# Reading a minibinder's interface with a RES domain protein

The target is a RES domain-containing protein from Gammaproteobacteria, and the binder is a 66-residue minibinder with three helices.

Target sequence: MSTIQGYRLVKRKWLKSAFDGEGARLYGGRWNSKGKACVYLASTESLAILEVMVHLNDYRLLEDYALLEVTFHDDDLMQLPEDGRPDDWMVEPAPSSTAEVGDGWLESQSSLVLVIPSVVVPRETNYLVNPEHPGFKAMVESAKEMAFTPDKRL

Starting design: MTVGQYLRSDDGFHLMTRLFFAAKHEGDPEAAELVAMYHDLAIKVAKGEISESEGRAVLEEIIRRA

Predicted structure:
């Protein structure tokens, strides 16, 4: 059993609700429909930062963010099979095909975590986490804030 | 392979994806029942509330009916 870390960058004012899945429930995401709570993590600190930066018009706003690390184990993961990834998974705006994959996985309770590709860095991965899975509480209890000082040249 | 390992496997993914599609988009009531059985099995496995032999029997029934 190997330990794995996932990373999430959140505004400091939302630090207490960093893992409640409400943003995804309210607005949907690439891998979930509106109405489905879930949490998106990046596999690396740099990917977590990039995933936020693509939505910022001023990178000084990164000063308002906290970087969080959570821990889970390799047997908490389900890999998205190569032939289970929709052909249009990178399309913008996000297609219904990828949301349906995530919705099915959320309903199944098959694992705490689903490994998904990143549209921002396609050879790297993000993690989709099911807040209704029995393993979720332990993952959230592992959370710690990492030191994060954005380079002022951004 | 344990039941938990199967549920996280490629075969488990394709089984659940097929059932979810049939239940949601084709309105298949048998598929909807199997989705509910799969969900219940997965929760019990995650909580350690079902033996391997009992879990295997449930899983094999889902596969047979799918």
């Amino acid at each position: 059993m190997s330990t794995i870390q996932g990373y999430r960058l959140v505004k400091r004012k939302w630090l207490k609700s960093a893992f409640d899945g409400e943003g995804a429930r309210l607005y949907g995401g690439r891998w979930n429909s509106k109405g489905k709570a879930c949490v998106y993590l990046a596999s690396t600190e740099s990917l977590a930062i990039l995933e936020v930066m693509v939505h910022l018009n001023d990178y000084r706003l990164l000063e308002d963010y906290a970087l969080l690390e959570v821990t889970f184990h390799d047997d908490d993961l389900m890999q998205l099979p190569e032939d289970g990834r929709p052909d249009d998974w990178m399309v913008e705006p996000a297609p219904s095909s990828t949301a349906e994959v995530g919705d099915g996985w959320l309903e199944s309770q098959s694992s705490l975590v689903l490994v998904i590709p990143s549209v921002v860095v396609p050879r790297e991965t993000n993690y989709l986490v099911n807040p209704e899975h029995p393993g979720f509480k332990a993952m959230v209890e592992s959370a710690k804030e990492m030191a994060f000082t954005p380079d002022k040249r951004l | 392979m344990t039941v938990g390992q199967y549920l996280r496997s490629d075969d488990g993914f394709h089984l659940m994806t097929r059932l979810f599609f049939a239940a949601k988009h084709e309105g298949d009531p048998e598929a909807a029942e199997l989705v509910a059985m799969y969900h219940d099995l997965a929760i019990k496995v995650a909580k350690g509330e079902i033996s391997e032999s009992e879990g295997r029997a449930v899983l094999e029934e889902i596969i047979r009916r799918a």

The binder's second helix lies across the site. Its F13 rests against target M78, L80, P81, G84 and V101, while its M16 and F20 meet the target helix that carries G104, E107 and S108. From the first helix, binder R8 reaches the backbone of target D75. The third helix runs past target Q109 and S110 toward a loop containing P134.

Every structure here is a model, and every outcome is a prediction drawn from a modeled interface, not a measurement. Each mutant is compared with the parent, the best design up to that point, and an edit is carried forward only if it improves on that parent.

## The flanks of the site and the start of the second helix

What does L7F do in the binder's first helix? It is predicted to weaken binding greatly. Leucine only grazes target M78 and S110, whereas phenylalanine packs against S110, and binder R8 picks up target L77. These added contacts do not explain the decline, though the rigid ring may be awkward to fit here.

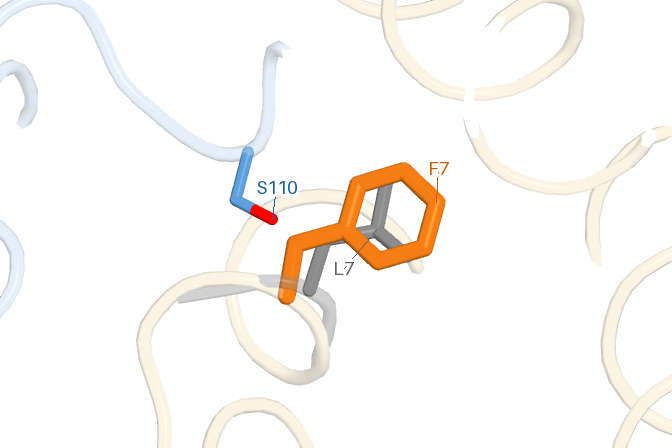
L7F beside target S110, with the old side chain in gray, the new one in orange and target residues in blue. The close-ups each come from a single predicted structure, whose polar contacts are dashed; the text follows the consensus of the predictions, so the two can differ.

How does A46G fare in the third helix? The mutant underperforms badly in silico. Alanine rests on target P134, and with glycine the model finds no reliable placement for the binder. Losing the methyl group probably removes a snug nonpolar contact, and glycine's flexibility may also loosen the helix.

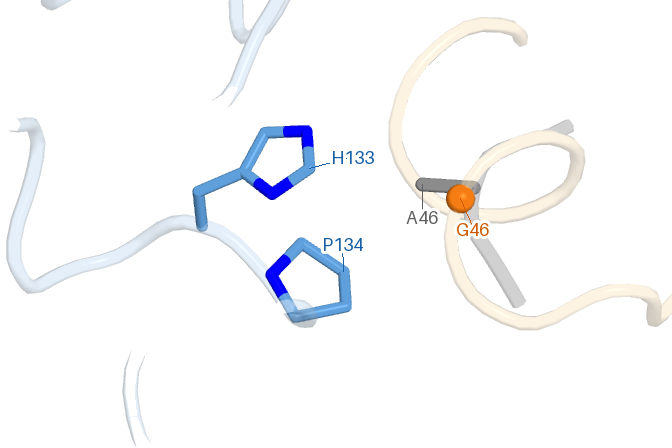
A46G with target H133 and P134.

What follows from R8H, back in the first helix? By the model, this mutant is far less likely to bind. Arginine hydrogen-bonds to the backbone of target D75 and packs against D75 and S111. With histidine the binding position becomes uncertain, plausibly because the shorter, mostly uncharged side chain cannot span the same distance.

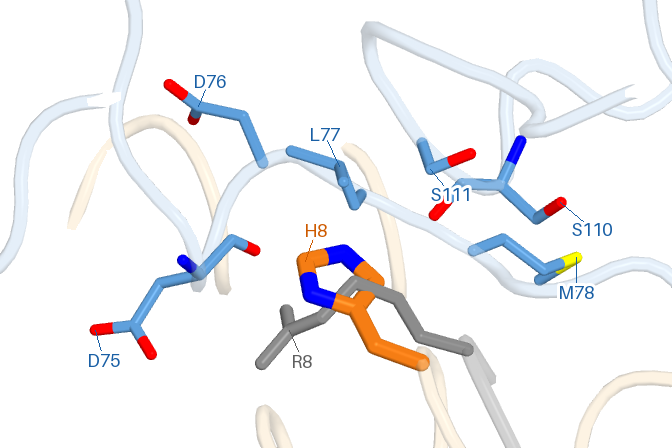
R8H among target D75, D76, L77, M78, S110 and S111.

What is the effect of G12R in the second helix? The predicted effect is strongly negative. Glycine just brushes target M78, and the arginine mutant has no dependable docked arrangement. The helix may pass so close to the target here that a long side chain has nowhere to go. The starting design remains the parent.

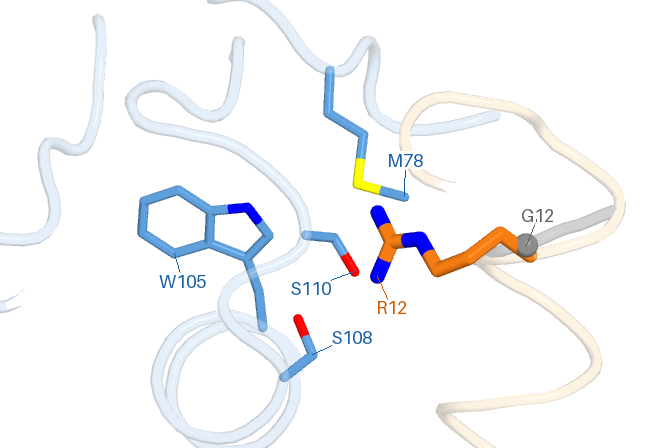
G12R laid onto the parent's pose, near target M78, W105, S108 and S110.

## The central helix and the reach toward target D75

How does M16F, one turn farther along, compare? It outperforms the parent in silico. Methionine packs against target S108, while phenylalanine spreads over G104, E107 and S108. Glycine leaves a flat stretch on the target helix that probably suits an aromatic face. Binder H14 stops packing on target D83, and binder Y38 loses its hydrogen bond to target S110, but M16F comes out ahead and is carried forward.

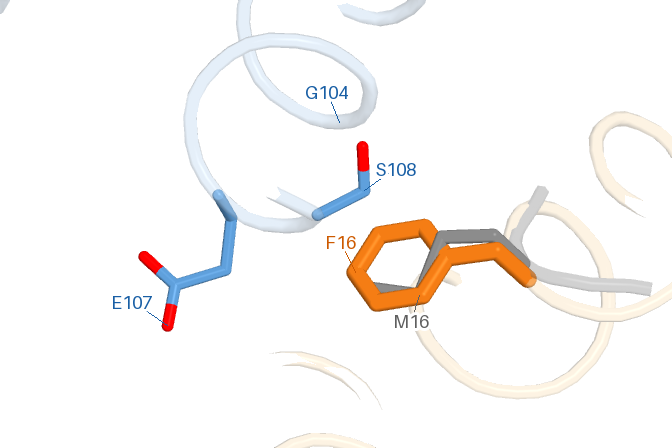
M16F against target G104, E107 and S108.

What happens with F13M? This edit is predicted to diminish binding sharply. Phenylalanine occupies the largely nonpolar patch formed by target M78, L80, P81, G84 and V101, and with methionine the model cannot place the binder with confidence. Both residues are hydrophobic, so the ring's breadth and rigidity seem to be what this patch needs.

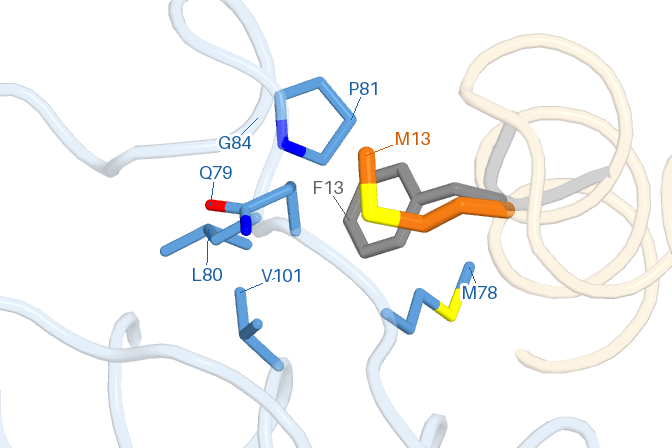
F13M laid onto the parent's pose, among target M78, Q79, L80, P81, G84 and V101.

Where does R8K leave the design? The mutant is less likely to bind, by the model. Lysine keeps the hydrogen bond to the target D75 backbone and the contact with S111, but packs on M78 in place of D75. Binder K24 also gains a salt bridge to target D103, yet the parent stays ahead. Length and charge appear to preserve part of arginine's role, while its broad guanidinium tip may supply the rest.

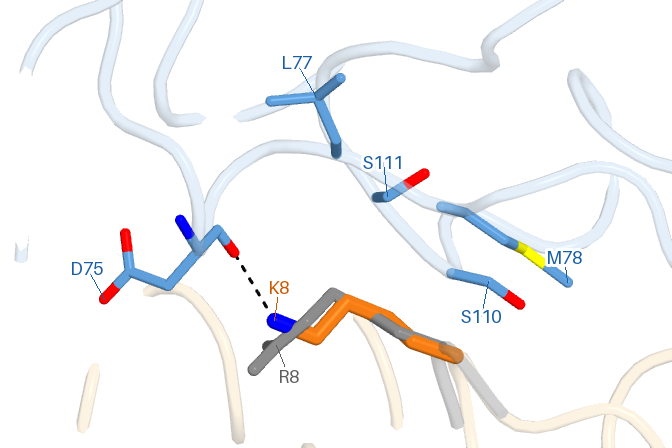
R8K with target D75, L77, M78, S110 and S111.

What does F21R bring to the second helix? It is predicted to strengthen binding. Phenylalanine merely packs against target E100, whereas arginine forms a salt bridge with it, and a positive charge is probably the better partner for that carboxylate. Binder H25 now packs on target E100, and binder H14 regains its packing on target D83. The parent becomes M16F/F21R.

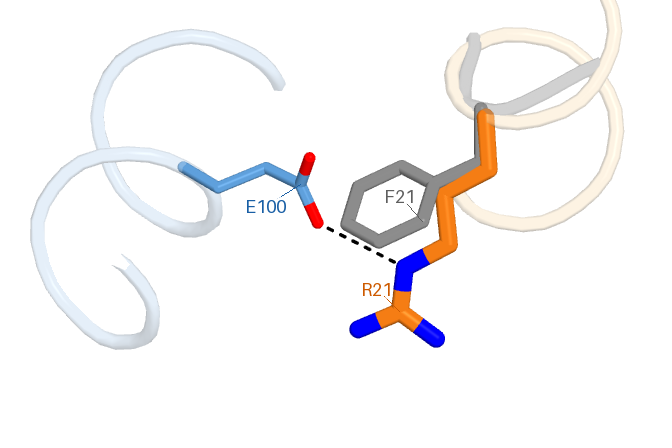
F21R beside target E100.

## Around target S110, D83 and G104

How does L7S turn out? The predicted effect is negative. In the current parent, L7 packs on target S110 and hydrogen-bonds to it through the binder's backbone. Serine retains both interactions and adds a hydrogen bond to the S110 backbone. Binder R8 gains target M78, while binder H14 stops packing on target D83. The contacts give no clear explanation, but alongside L7F the result suggests that leucine's size and shape suit this spot.

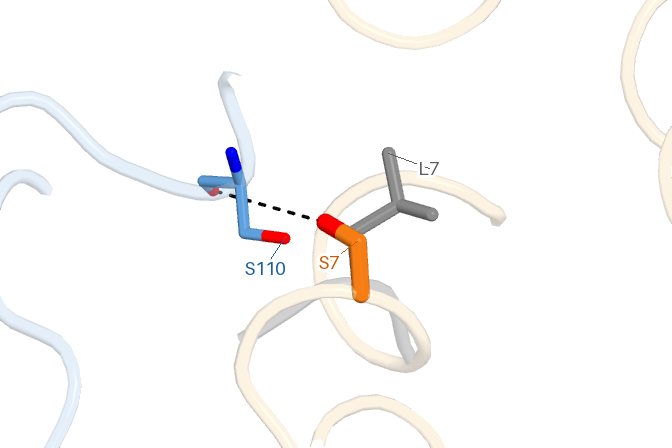
L7S next to target S110.

What comes of H14Y in the second helix? The mutant falls far short of the parent in silico. Histidine hydrogen-bonds to target D83 and packs against it, and the tyrosine mutant cannot be positioned reliably. Tyrosine can donate a hydrogen bond too, but its hydroxyl sits farther out on a larger ring and may overshoot the aspartate.

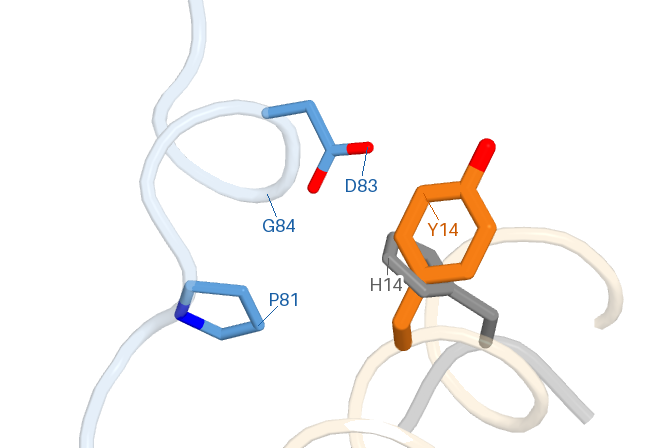
H14Y near target P81, D83 and G84.

What about Y38W in the third helix? Predicted binding is essentially unchanged. Tryptophan packs on target S108 as tyrosine does, and adds a hydrogen bond to S110. Elsewhere, binder R8 gains target M78 and binder I43 loses target P134. Either aromatic residue seems to serve, and the parent keeps its tyrosine.

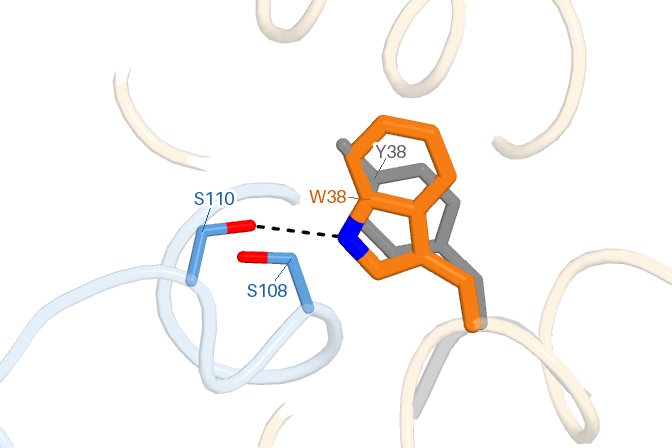
Y38W with target S108 and S110.

How does the design respond to F20W? The predicted effect is neutral. Phenylalanine lies over target D103, G104 and E107, and tryptophan covers the same residues while extending to E100. There appears to be room for the larger ring, but touching another acidic side chain offers no evident advantage, so F20 stays.

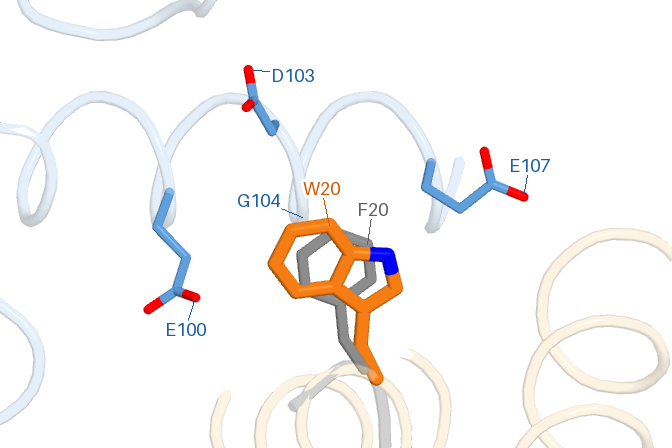
F20W over target E100, D103, G104 and E107.

## The second helix's face and the target's prolines

What does F16P do to the design? By the model, it makes binding much less likely. The parent's ring covers target G104, E107 and S108, and with proline no trustworthy complex emerges. Proline removes that surface and lacks the backbone NH that a helix relies on, so it probably distorts the helix carrying binder F13 and F20 as well.

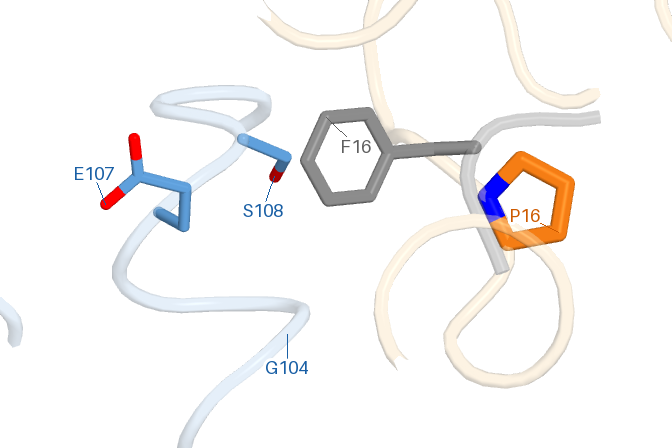
F16P laid onto the parent's pose, by target G104, E107 and S108.

And how does F16Y compare at the same position? It is predicted to weaken binding substantially. Tyrosine keeps the packing on target G104, E107 and S108 and adds a hydrogen bond to the S108 backbone. However, binder L7 loses both its hydrogen bond and its packing with target S110, and binder H14 no longer packs on target D83. Making room for the hydroxyl may shift the binder enough to cost more than the new bond returns.

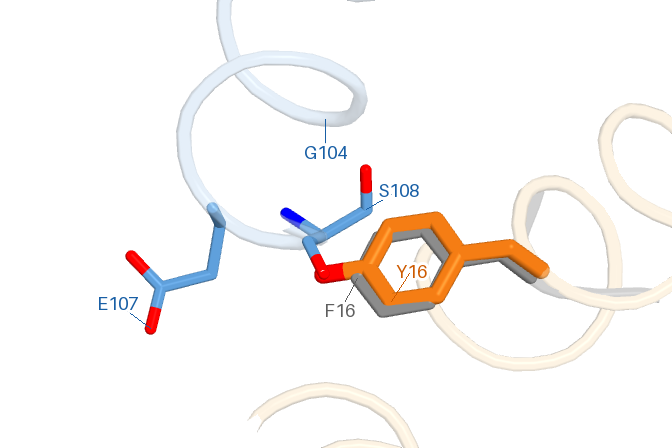
F16Y against target G104, E107 and S108.

What is the result of D10E, near the start of the second helix? The mutant performs about as well as the parent in silico. Both side chains pack on target P81. The longer glutamate also brings its negative charge close to target D83, with no apparent net cost, perhaps because it can flex toward water. The edit is not kept.

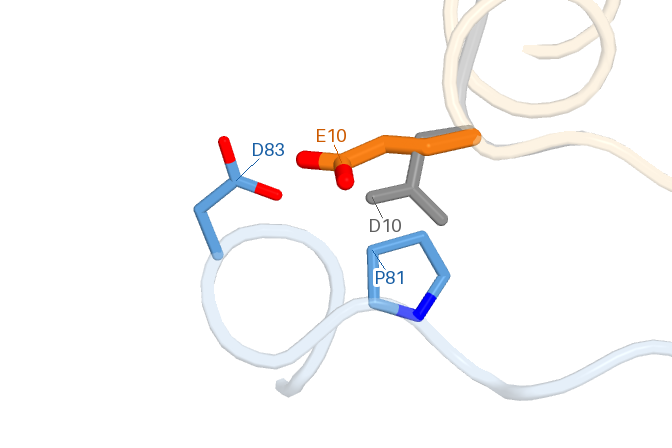
D10E near target P81 and D83.

What happens when K47E reverses a charge in the third helix? The mutant is about as likely to bind as the parent, by the model. Glutamate packs on target P134 just as lysine does, and binder R8 gains a contact with target M78. The proline probably meets the carbon stem of either side chain, leaving the charged tip unimportant. The parent retains K47.

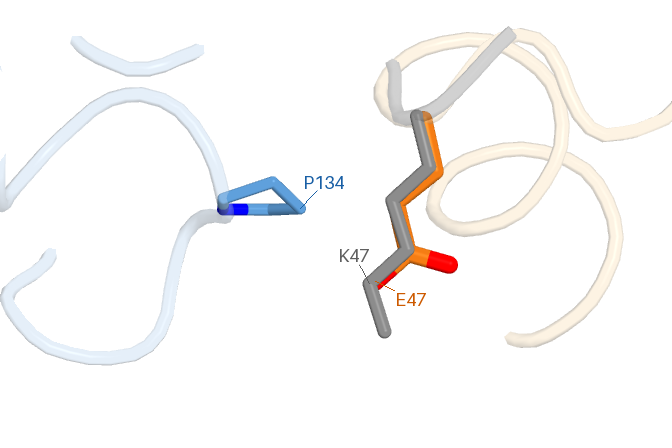
K47E beside target P134.

## The target's acidic residues

How does F20Q fare? It is predicted to diminish binding. Glutamine trades the ring's packing on target D103, G104 and E107 for a hydrogen bond to E107. Binder R21 also loses its salt bridge to target E100, and binder L7 and H14 stop packing on target S110 and D83, respectively. Since tryptophan is tolerated here, a broad aromatic surface seems to seat the helix better than a polar contact does.

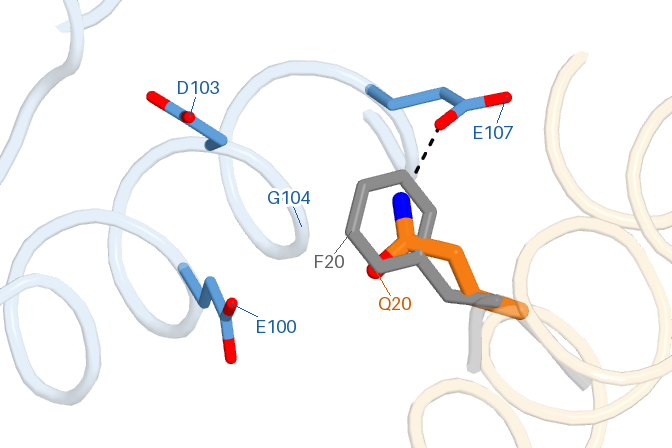
F20Q with target E100, D103, G104 and E107.

What does K24N change, a turn farther along? This mutant underperforms the parent in silico. In the parent, lysine forms a salt bridge with target E100, while asparagine makes no lasting contact with the target. Binder H14 also loses its packing on target D83. The short, neutral amide probably lacks both the reach and the charge to engage the glutamate.

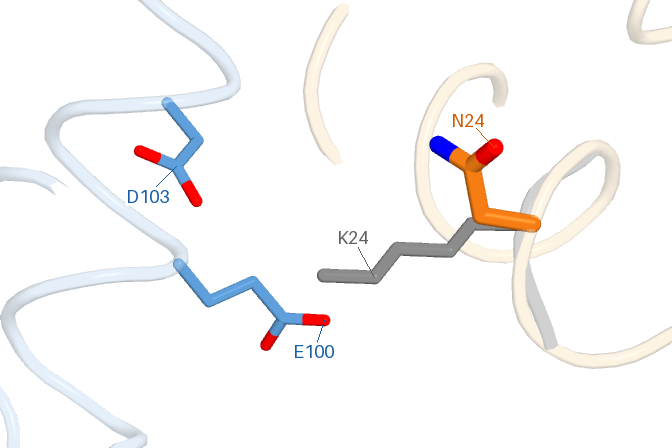
K24N near target E100 and D103.

How does R8T play out in the first helix? Its predicted effect is heavily negative. Arginine's hydrogen bond to the target D75 backbone and its packing on D75 and S111 disappear, and threonine finds no steady partner. Binder L7 stops packing on target S110 too. The pattern suggests that reach matters here, since long lysine costs less than the shorter histidine or threonine.

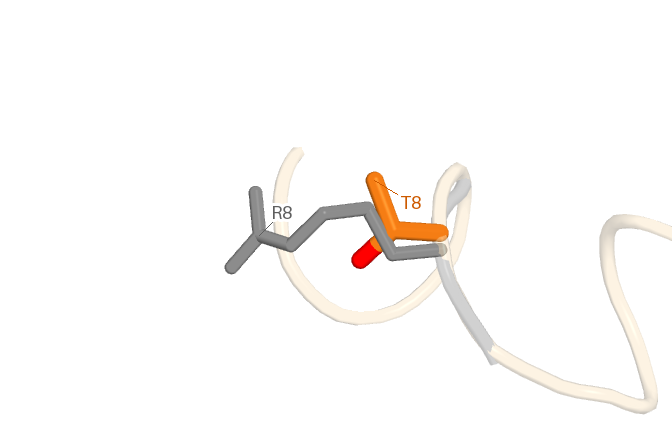
R8T, with the parent laid onto the mutant's pose and no target residue close enough to be drawn.

## What this target wants from a binder

The best design overall is M16F/F21R. It is predicted to bind far better than the starting design, and its interface is modeled with confidence.

Final design: MTVGQYLRSDDGFHLFTRLFRAAKHEGDPEAAELVAMYHDLAIKVAKGEISESEGRAVLEEIIRRA

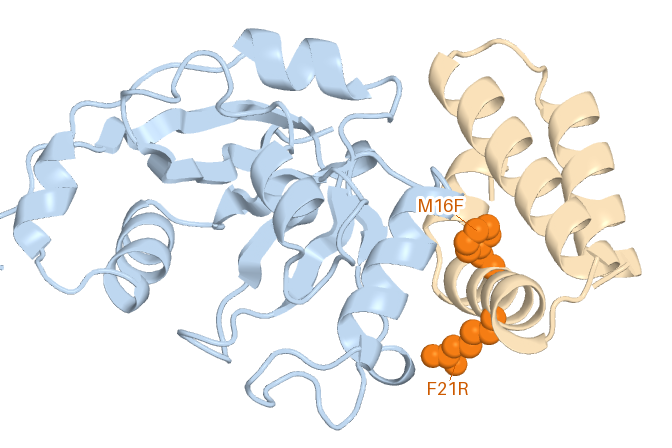
The whole final complex, with the target in pale blue, the binder in pale orange and the side chains changed by M16F/F21R as orange spheres.

The predictions favor a row of aromatic side chains on the binder's second helix. F13 fills the nonpolar patch around target M78, L80 and V101, and F16 and F20 cover the target helix around G104. Phenylalanine is preferred to methionine at binder positions 13 and 16, while position 20 also accepts tryptophan.

Around that core, the predictions favor polar groups with the right reach. Binder R21 and K24 offer long, positive side chains to target E100, binder H14 hydrogen-bonds to target D83, and binder R8 extends to the target D75 backbone. Binder L7, G12 and A46 each outperform the replacements tried in silico, suggesting close constraints on size or shape. There is more freedom at binder position 10, which takes either acidic residue, at 38, which takes tyrosine or tryptophan, and at 47, which takes lysine or glutamate.

The model argues against bulk at binder position 12, tyrosine at 14 or 16, proline at 16, glycine at 46 and shorter side chains at 8 or 24. It also argues against giving up nonpolar packing or a good fit for the sake of an extra hydrogen bond: L7S, F16Y and F20Q each add one, and each is predicted to weaken binding.